Engineer: The target is the CRISPR-associated endoribonuclease Cas2 from Erysipelotrichales: MKKYTKGLKYGGNMYLIVIYDIKQEENYTKRQRYVFKTCKKYLTHIQNSVFEGELDRAQYLSLSSELKKYLIEDIDSCIIFSARNNVWMKKDFITRKLEGNDQFI

The starting nanobody, numbered sequentially like the target: EVQLVESGGGLVQAGDSLRLSCTASGRISRNSAMAWFRQAPGKEREFVSVILRRLGITDYADSVRGRFSISADSAKNTVYLQMNSLKPEDTAVYYCAVAGGISFGLLYDEDVYDHWGQGTQVTVSS

Structure prediction before any mutation:
């Protein structure tokens, strides 16, 4: 099943947040660097392992395909999250980051 | 194996409030999203709300925005849906769902979620 294409039914471009956690196990340094570089190619780095941006369908599919190359099932975590109304989330999230510490749960 | 147990449904009148709870057992990633969906009689199941617990990021269907609030208690692996100003149109079976640790998809799409609860009935009379 191709879950990655269903975002386009909500109006084309998608506002995305990517959050990942690469475990310090097999090939950690390479996997961490590859995942980070891949996210930077498509998205804006917010902090730590969190990225955000607005992508069309082709960019989303490319990002997803590239990330899968270095993620290890049941060891790593990586979620691509798209909100239906990105204005609230994007504004609130950016504001919390600019104010500094204690912004995350 | 992840299991979800929902509670808090019931029969109320328009304008009332209800709070739904969903507790997950088993191992779930701290990065996993937890969501609520609902299915009204004769309709397809639809997205209600989602929380990305680690960042506290939330989103809502337009029909509930401003009236419903999703929150989480990570210590108890529990997500809540506070439903205020209930309308007869909110009558549905409400389902809790959890995405897997590696989930590439749109969090308002039910196909992203690997684990589902049994559902809890909410009925809002006029």
């Amino acid at each position: 099943m191709k879950k990655y294409t269903k975002g386009l039914k909500y109006g084309g471009n998608m506002y995305l947040i990517v959050i990942y956690d690469i475990k310090q196990e097999e090939n950690y340094t390479k996997r961490q660097r590859y995942v980070f570089k891949t996210c930077k190619k498509y998205l804006t780095h917010i902090q730590n392992s969190v990225f955000e941006g607005e992508l069309d369908r082709a960019q989303y599919l490319s990002l997803s395909s590239e990330l899968k190359k270095y993620l290890i099932e049941d060891i790593d975590s990586c979620i691509i999250f798209s909100a239906r109304n990105n204005v609230w989330m994007k504004k609130d999230f950016i504001t919390r980051k600019l104010e500094g510490n204690d912004q995350f749960i | 194996e992840v299991q979800l147990v929902e509670s808090g449904g019931g029969l109320v009148q328009a304008g009332d409030s209800l709070r739904l709870s969903c507790t997950a057992s088993g191992r779930i990633s701290r990065n996993s999203a937890m969501a609520w969906f609902r299915q009204a009689p004769g309709k397809e199941r639809e997205f209600v709300s989602v929380i990305l617990r680690r960042l506290g990021i939330t989103d809502y269907a337009d029909s509930v925005r401003g009236r419903f609030s999703i929150s989480a208690d990570s210590a108890k692996n529990t997500v809540y849906l506070q439903m205020n100003s209930l309308k007869p149109e909110d009558t549905a079976v409400y389902y809790c769902a959890v995405a897997g640790g590696i989930s590439f998809g749109l969090l308002y799409d039910e196909d992203v979620y690997d684990h589902w609860g049994q559902g809890t009935q909410v009925t809002v009379s006029s």

Analyst: All structures and outcomes here are computed predictions, untested by experiment.

Engineer: True or false: Y108D, in CDR3, makes the nanobody a weaker binder.

Analyst: False; predicted binding barely shifts. The tyrosine lies against the target's Y10, A83 and R84, whereas aspartate forms a salt bridge with R84. The charge pairing may just offset the lost ring contacts. The starting design remains the incumbent.

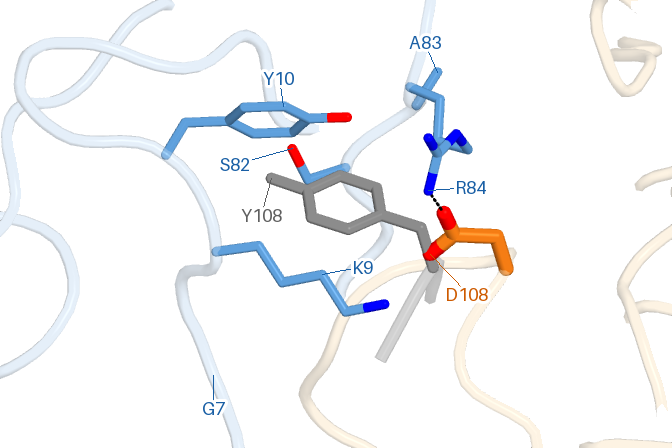
Y108D near the target's Y10, A83 and R84, with the old side chain gray, the new one orange and target residues blue. These views use one predicted model apiece and draw its polar contacts as dashes; the text follows the consensus of the predictions, so the two can differ.

Engineer: Does L106E, also in CDR3, loosen the hold?

Analyst: No, the predicted hold is about the same. Leucine touches the target's M14, and glutamate meets G7 instead. Elsewhere, binder R30 loses its salt bridge to target D21, at little apparent cost. The incumbent stays.

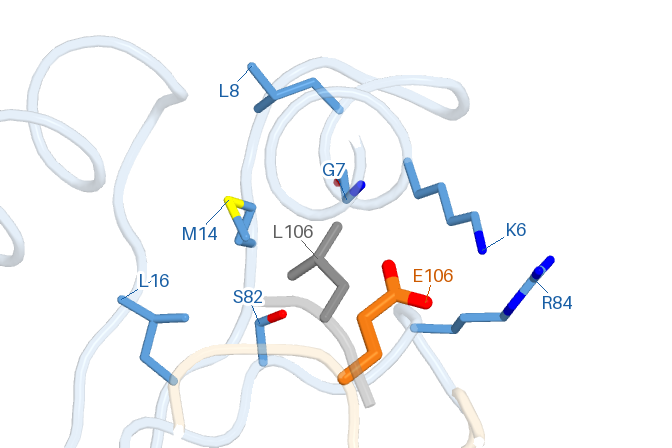
L106E beside the target's G7 and M14.

Engineer: How does L106P stack up against the incumbent?

Analyst: It is predicted to come out ahead, and becomes the incumbent. Proline gives up target M14 and only grazes K6, G7, L8, Y60 and S82, which hardly explains a gain. However, binder F104 picks up a backbone hydrogen bond to target Y60, so proline's rigidity may help shape the loop.

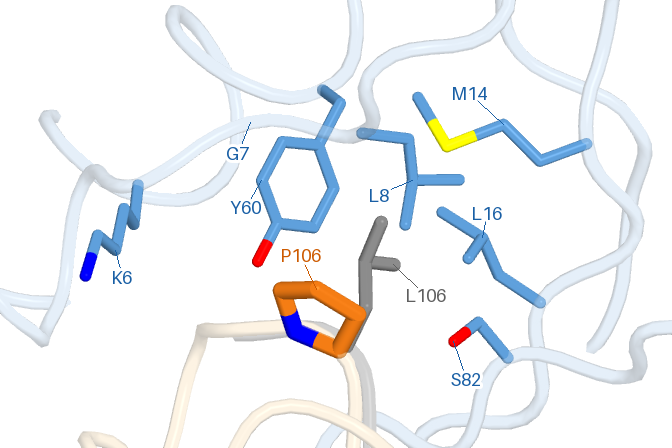
L106P among the target's K6, G7, L8, M14, Y60 and S82.

Engineer: Would F104L strengthen CDR3's grip?

Analyst: Yes, the modelled grip strengthens, and the mutation is kept. Leucine retains phenylalanine's contacts with the target's S64, L67, K68, C78 and I80 and the bond to Y60, while dropping Y4 and L71. Binder I102 and L107 gain target I72 and I79, respectively. A smaller hydrophobic residue may let the loop settle better between helix and strand.

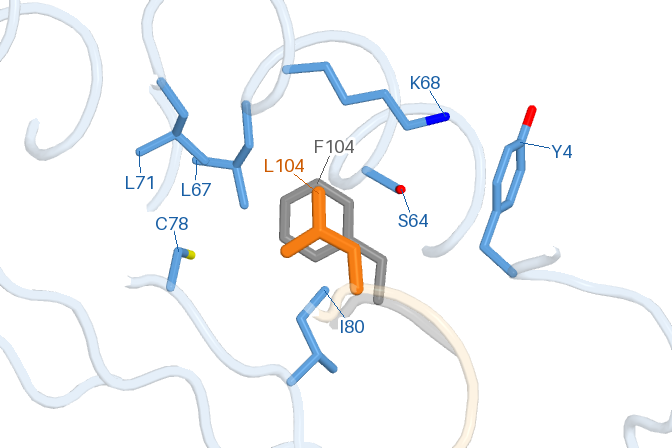
F104L with the target's S64, L67, K68, L71, C78 and I80.

Engineer: I need a binder at least as good as the incumbent. Does D59A+L107I clear that bar?

Analyst: No, it is predicted to fall far short. In CDR2, aspartate 59 only skims the target's F81 to A83, while alanine reaches W88. In CDR3, isoleucine 107 keeps target F81 but loses I79. The binder shifts, separating its R54 from target I19 and its I57 from F81. Those hydrophobic losses may be responsible, but neither mutation can be singled out.

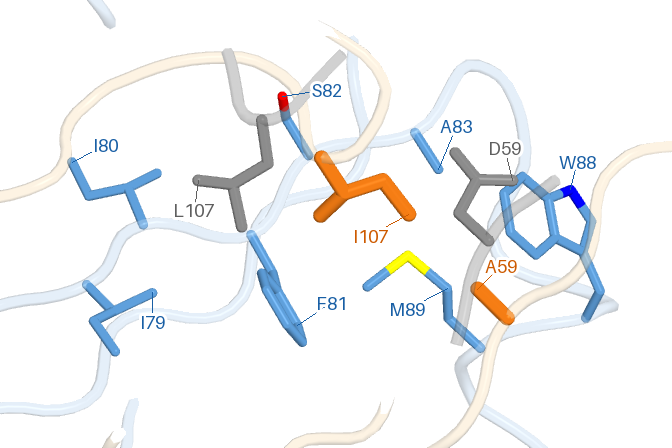
D59A+L107I near the target's I79, F81 and W88.

Engineer: True or false: A33L+D59A+L107I+Y108D makes it a weaker binder.

Analyst: False; predicted binding strengthens, and the new incumbent carries all four mutations. The binder shifts position. In CDR1, leucine 33 covers the target's I79 and F81, where alanine merely brushed I79. Alanine 59 now meets target F81 and M89. Isoleucine 107 trades I79 for A83 and a backbone bond with S82. Residue 108 leaves the target's G7 and K9 for A83, V87 and R84, which it holds through hydrogen bonds and a salt bridge.

Engineer: Yet Y108D alone was neutral, and D59A+L107I did badly.

Analyst: Their value seems to depend on their company and the resulting pose. This variant cannot apportion the credit.

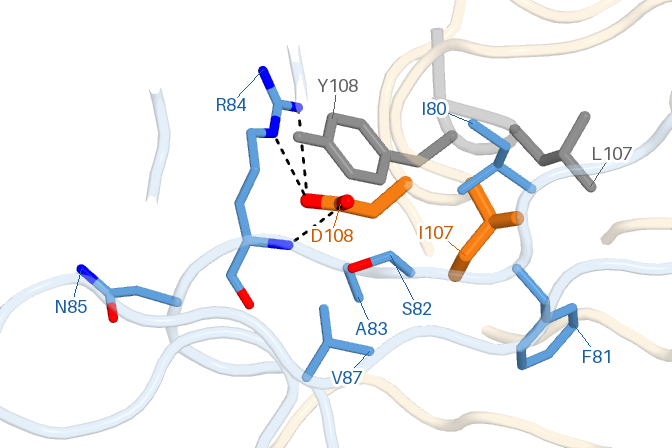
L107I+Y108D beside the target's F81, S82, A83, R84 and V87.

Engineer: Does L104V reduce the hold?

Analyst: Yes, the predicted hold is reduced. Valine keeps the target's S64, K68 and I80 and the bond to Y60, but loses L67 and C78. It is probably too short to fill the pocket, so leucine stays.

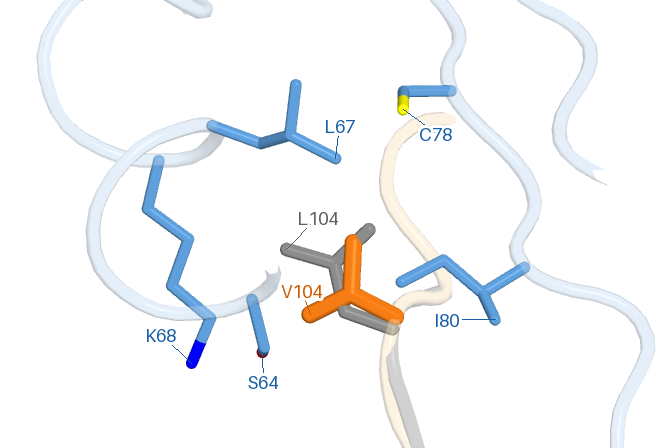
L104V facing the target's S64, L67, K68, C78 and I80.

Engineer: Where does G101T+S103F stand against the incumbent?

Analyst: Far behind in predicted binding. These CDR3 positions pair backbone to backbone with the target's C78, and 103 also with I80. Those bonds survive, while threonine adds target D76 and S77 and phenylalanine adds I79. However, binder N31 loses target I19, and binder L55 loses V50. Extra bulk along this strand may displace the other loops, though either mutation could be responsible.

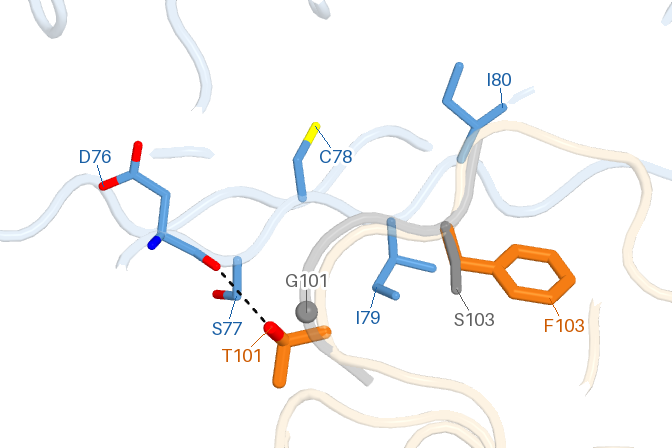
G101T+S103F along the target's D76 to I80.

Engineer: Would L104Y tighten the grip?

Analyst: No, the computed grip weakens. Tyrosine reaches the target's L71 but, like valine, loses L67 and C78. Phenylalanine touched both and still trailed leucine, so contacts alone don't explain the ranking. The pocket seems to suit a medium-sized aliphatic side chain.

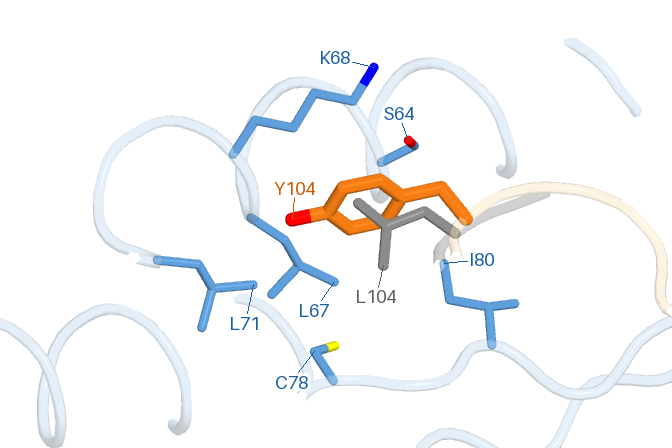
L104Y with the target's S64, L67, K68, L71, C78 and I80.

Engineer: Does R30L+L55F+A59L+I102K at least match the incumbent?

Analyst: No, it is predicted to be far worse, and the model cannot place it reliably. In the incumbent, R30 in CDR1 has no lasting contact. Binder L55 in CDR2 touches target I19, V50 and F93, binder A59 touches F81 and M89, and binder I102 touches L71 and E73. Crowding at 55 or 59, or charge at 102, could disrupt these patches, but the cause is unresolved.

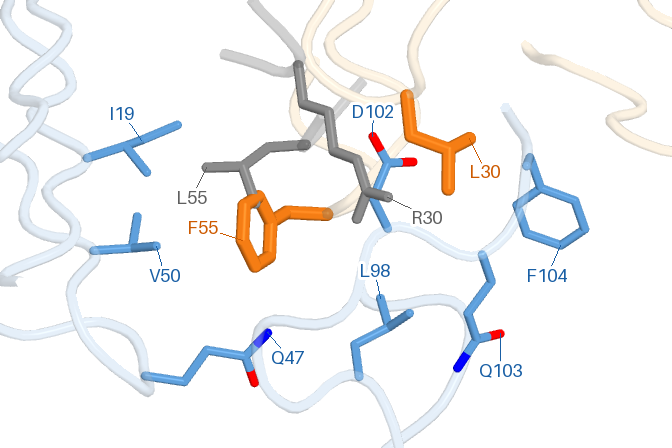
R30L+L55F, with the target's I19, V50 and F104.

Engineer: True or false: restoring tyrosine with D108Y weakens binding.

Analyst: True, predicted binding weakens. Tyrosine turns to the target's K6, abandoning A83, V87 and the bonds to R84. Binder D62 forms its own salt bridge with R84, apparently without making up the loss. This isolates position 108: aspartate, neutral earlier, is favored in this design.

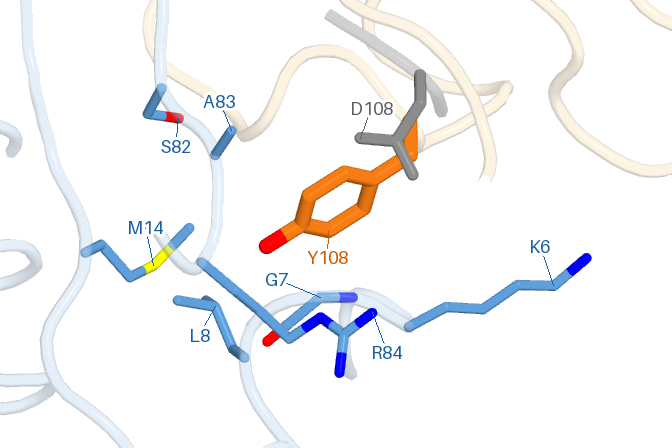
D108Y near the target's K6, A83 and R84.

Engineer: Does R30A+D109N loosen the hold?

Analyst: No, the predicted hold is essentially unchanged. Binder position 30 has no persistent contact with either side chain. In CDR3, asparagine 109 loses aspartate's contact with target R84, which therefore looks dispensable. Neither mutation is carried forward.

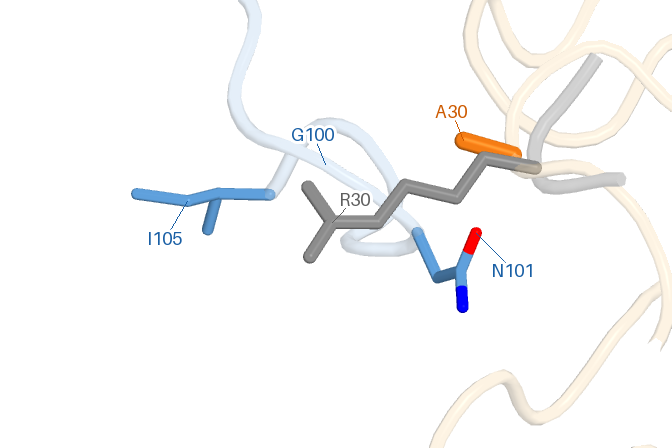
R30A, with the target's G100, N101 and I105.

Engineer: How does D108F compare with the incumbent?

Analyst: It falls behind in predicted binding. Phenylalanine only brushes the target's M14 and R84, and cannot reproduce aspartate's salt bridge. The binder shifts, breaking its F47 contact with target V87 and its T58 backbone bond with K90. Aspartate may help anchor that whole side.

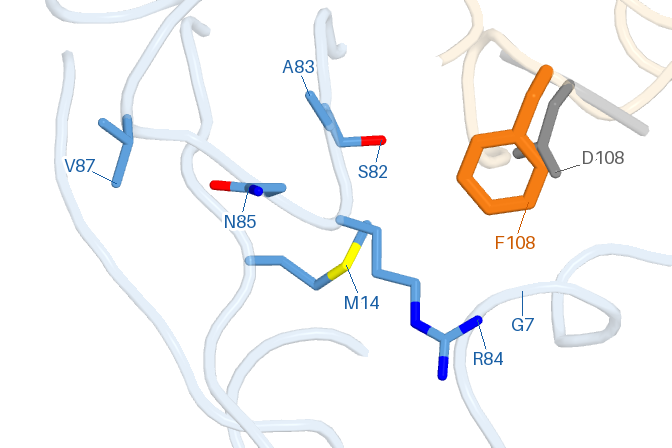
D108F near the target's M14, R84 and V87.

Engineer: Would L33R+T58N strengthen the grip?

Analyst: No, the predicted grip is far weaker, with no trustworthy placement of the binder. Its L33 had covered the target's I79 and F81, and its T58, in CDR2, had paired with the backbone of K90. Asparagine could in principle keep that bond, so arginine on a hydrophobic patch is the likelier problem, though the two are not separated.

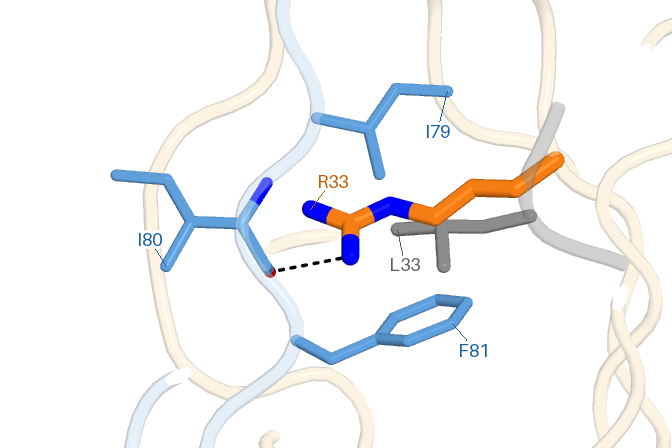
L33R by the target's I79, I80 and F81.

Engineer: I still need to match the incumbent. Does I107V+D108I manage it?

Analyst: No, predicted binding falls short. Valine 107 keeps target F81 but loses A83 and the backbone bond with S82. Isoleucine 108 finds no stable partner in place of R84. That fits the other replacements of aspartate, although valine may share the blame.

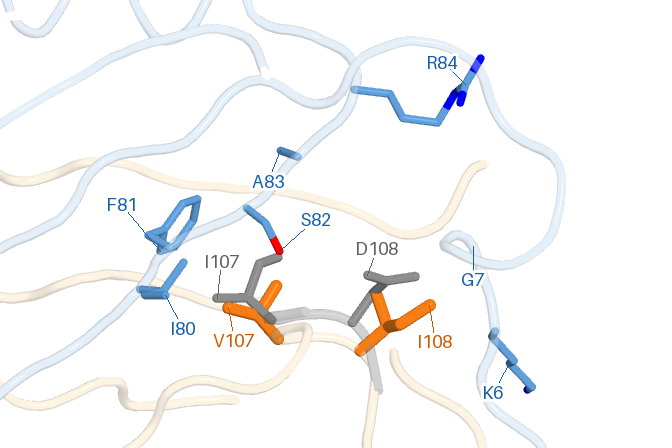
I107V+D108I near the target's F81, S82, A83 and R84.

Engineer: True or false: N31M+G100Q makes it a weaker binder.

Analyst: False; it is predicted to bind more strongly, and both mutations are kept. In CDR1, asparagine 31 touches target I19 and hydrogen-bonds to S77. Methionine gives up that bond but lies against I19, Y20 and S77, plausibly suiting this partly hydrophobic surface. Position 100 in CDR3 makes no regular contact before or after. Methionine is the more visible explanation, but glutamine could act indirectly.

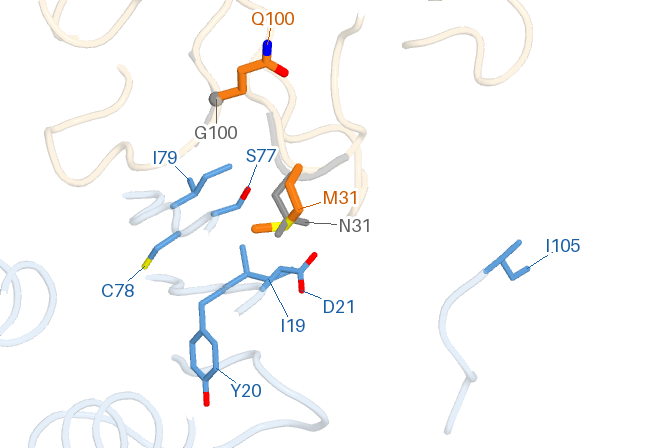
N31M+G100Q near the target's I19, Y20 and S77.

Engineer: Which design is best overall?

Analyst: That last variant, which carries N31M+A33L+D59A+G100Q+F104L+L106P+L107I+Y108D. It is predicted to bind far better than the starting nanobody, with a confidently modelled interface.

Its sequence is: EVQLVESGGGLVQAGDSLRLSCTASGRISRMSLMAWFRQAPGKEREFVSVILRRLGITAYADSVRGRFSISADSAKNTVYLQMNSLKPEDTAVYYCAVAQGISLGPIDDEDVYDHWGQGTQVTVSS

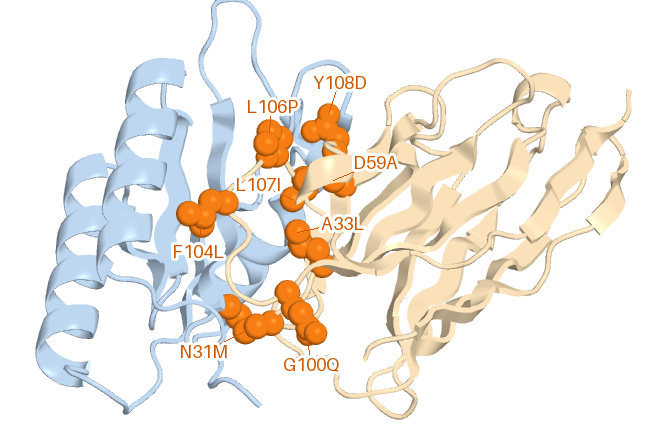
The whole final complex, with the target pale blue, the binder pale orange and side chains that differ from the start as orange spheres.

Engineer: So what does this target want from a binder?

Analyst: The predictions favor hydrophobic cover over the target's strands, especially I19, I79 and F81, supplied by binder M31, L33, V50, L52, L55, I57, A59 and I107. They also favor backbone pairing: binder G101 and S103 with target C78, S103 with I80, I107 with S82, and T58 with K90.

The clearest side-chain preferences are in the binder's CDR3. Position 104 favors leucine, over valine or an aromatic ring, in the pocket around target L67, C78 and I80. Proline is favored at 106, perhaps for loop shape. In the final pose, 108 favors aspartate against target R84, so avoid aromatic or aliphatic replacements there.

Binder positions 30 and 109 look tolerant. Evidence from combined mutations argues, less firmly, against charge at 33, bulk at 101 and 103, and crowding the CDR2 contacts. Judge mutations in context, since some that are neutral or unfavorable in one design belong to a better predicted binder in another.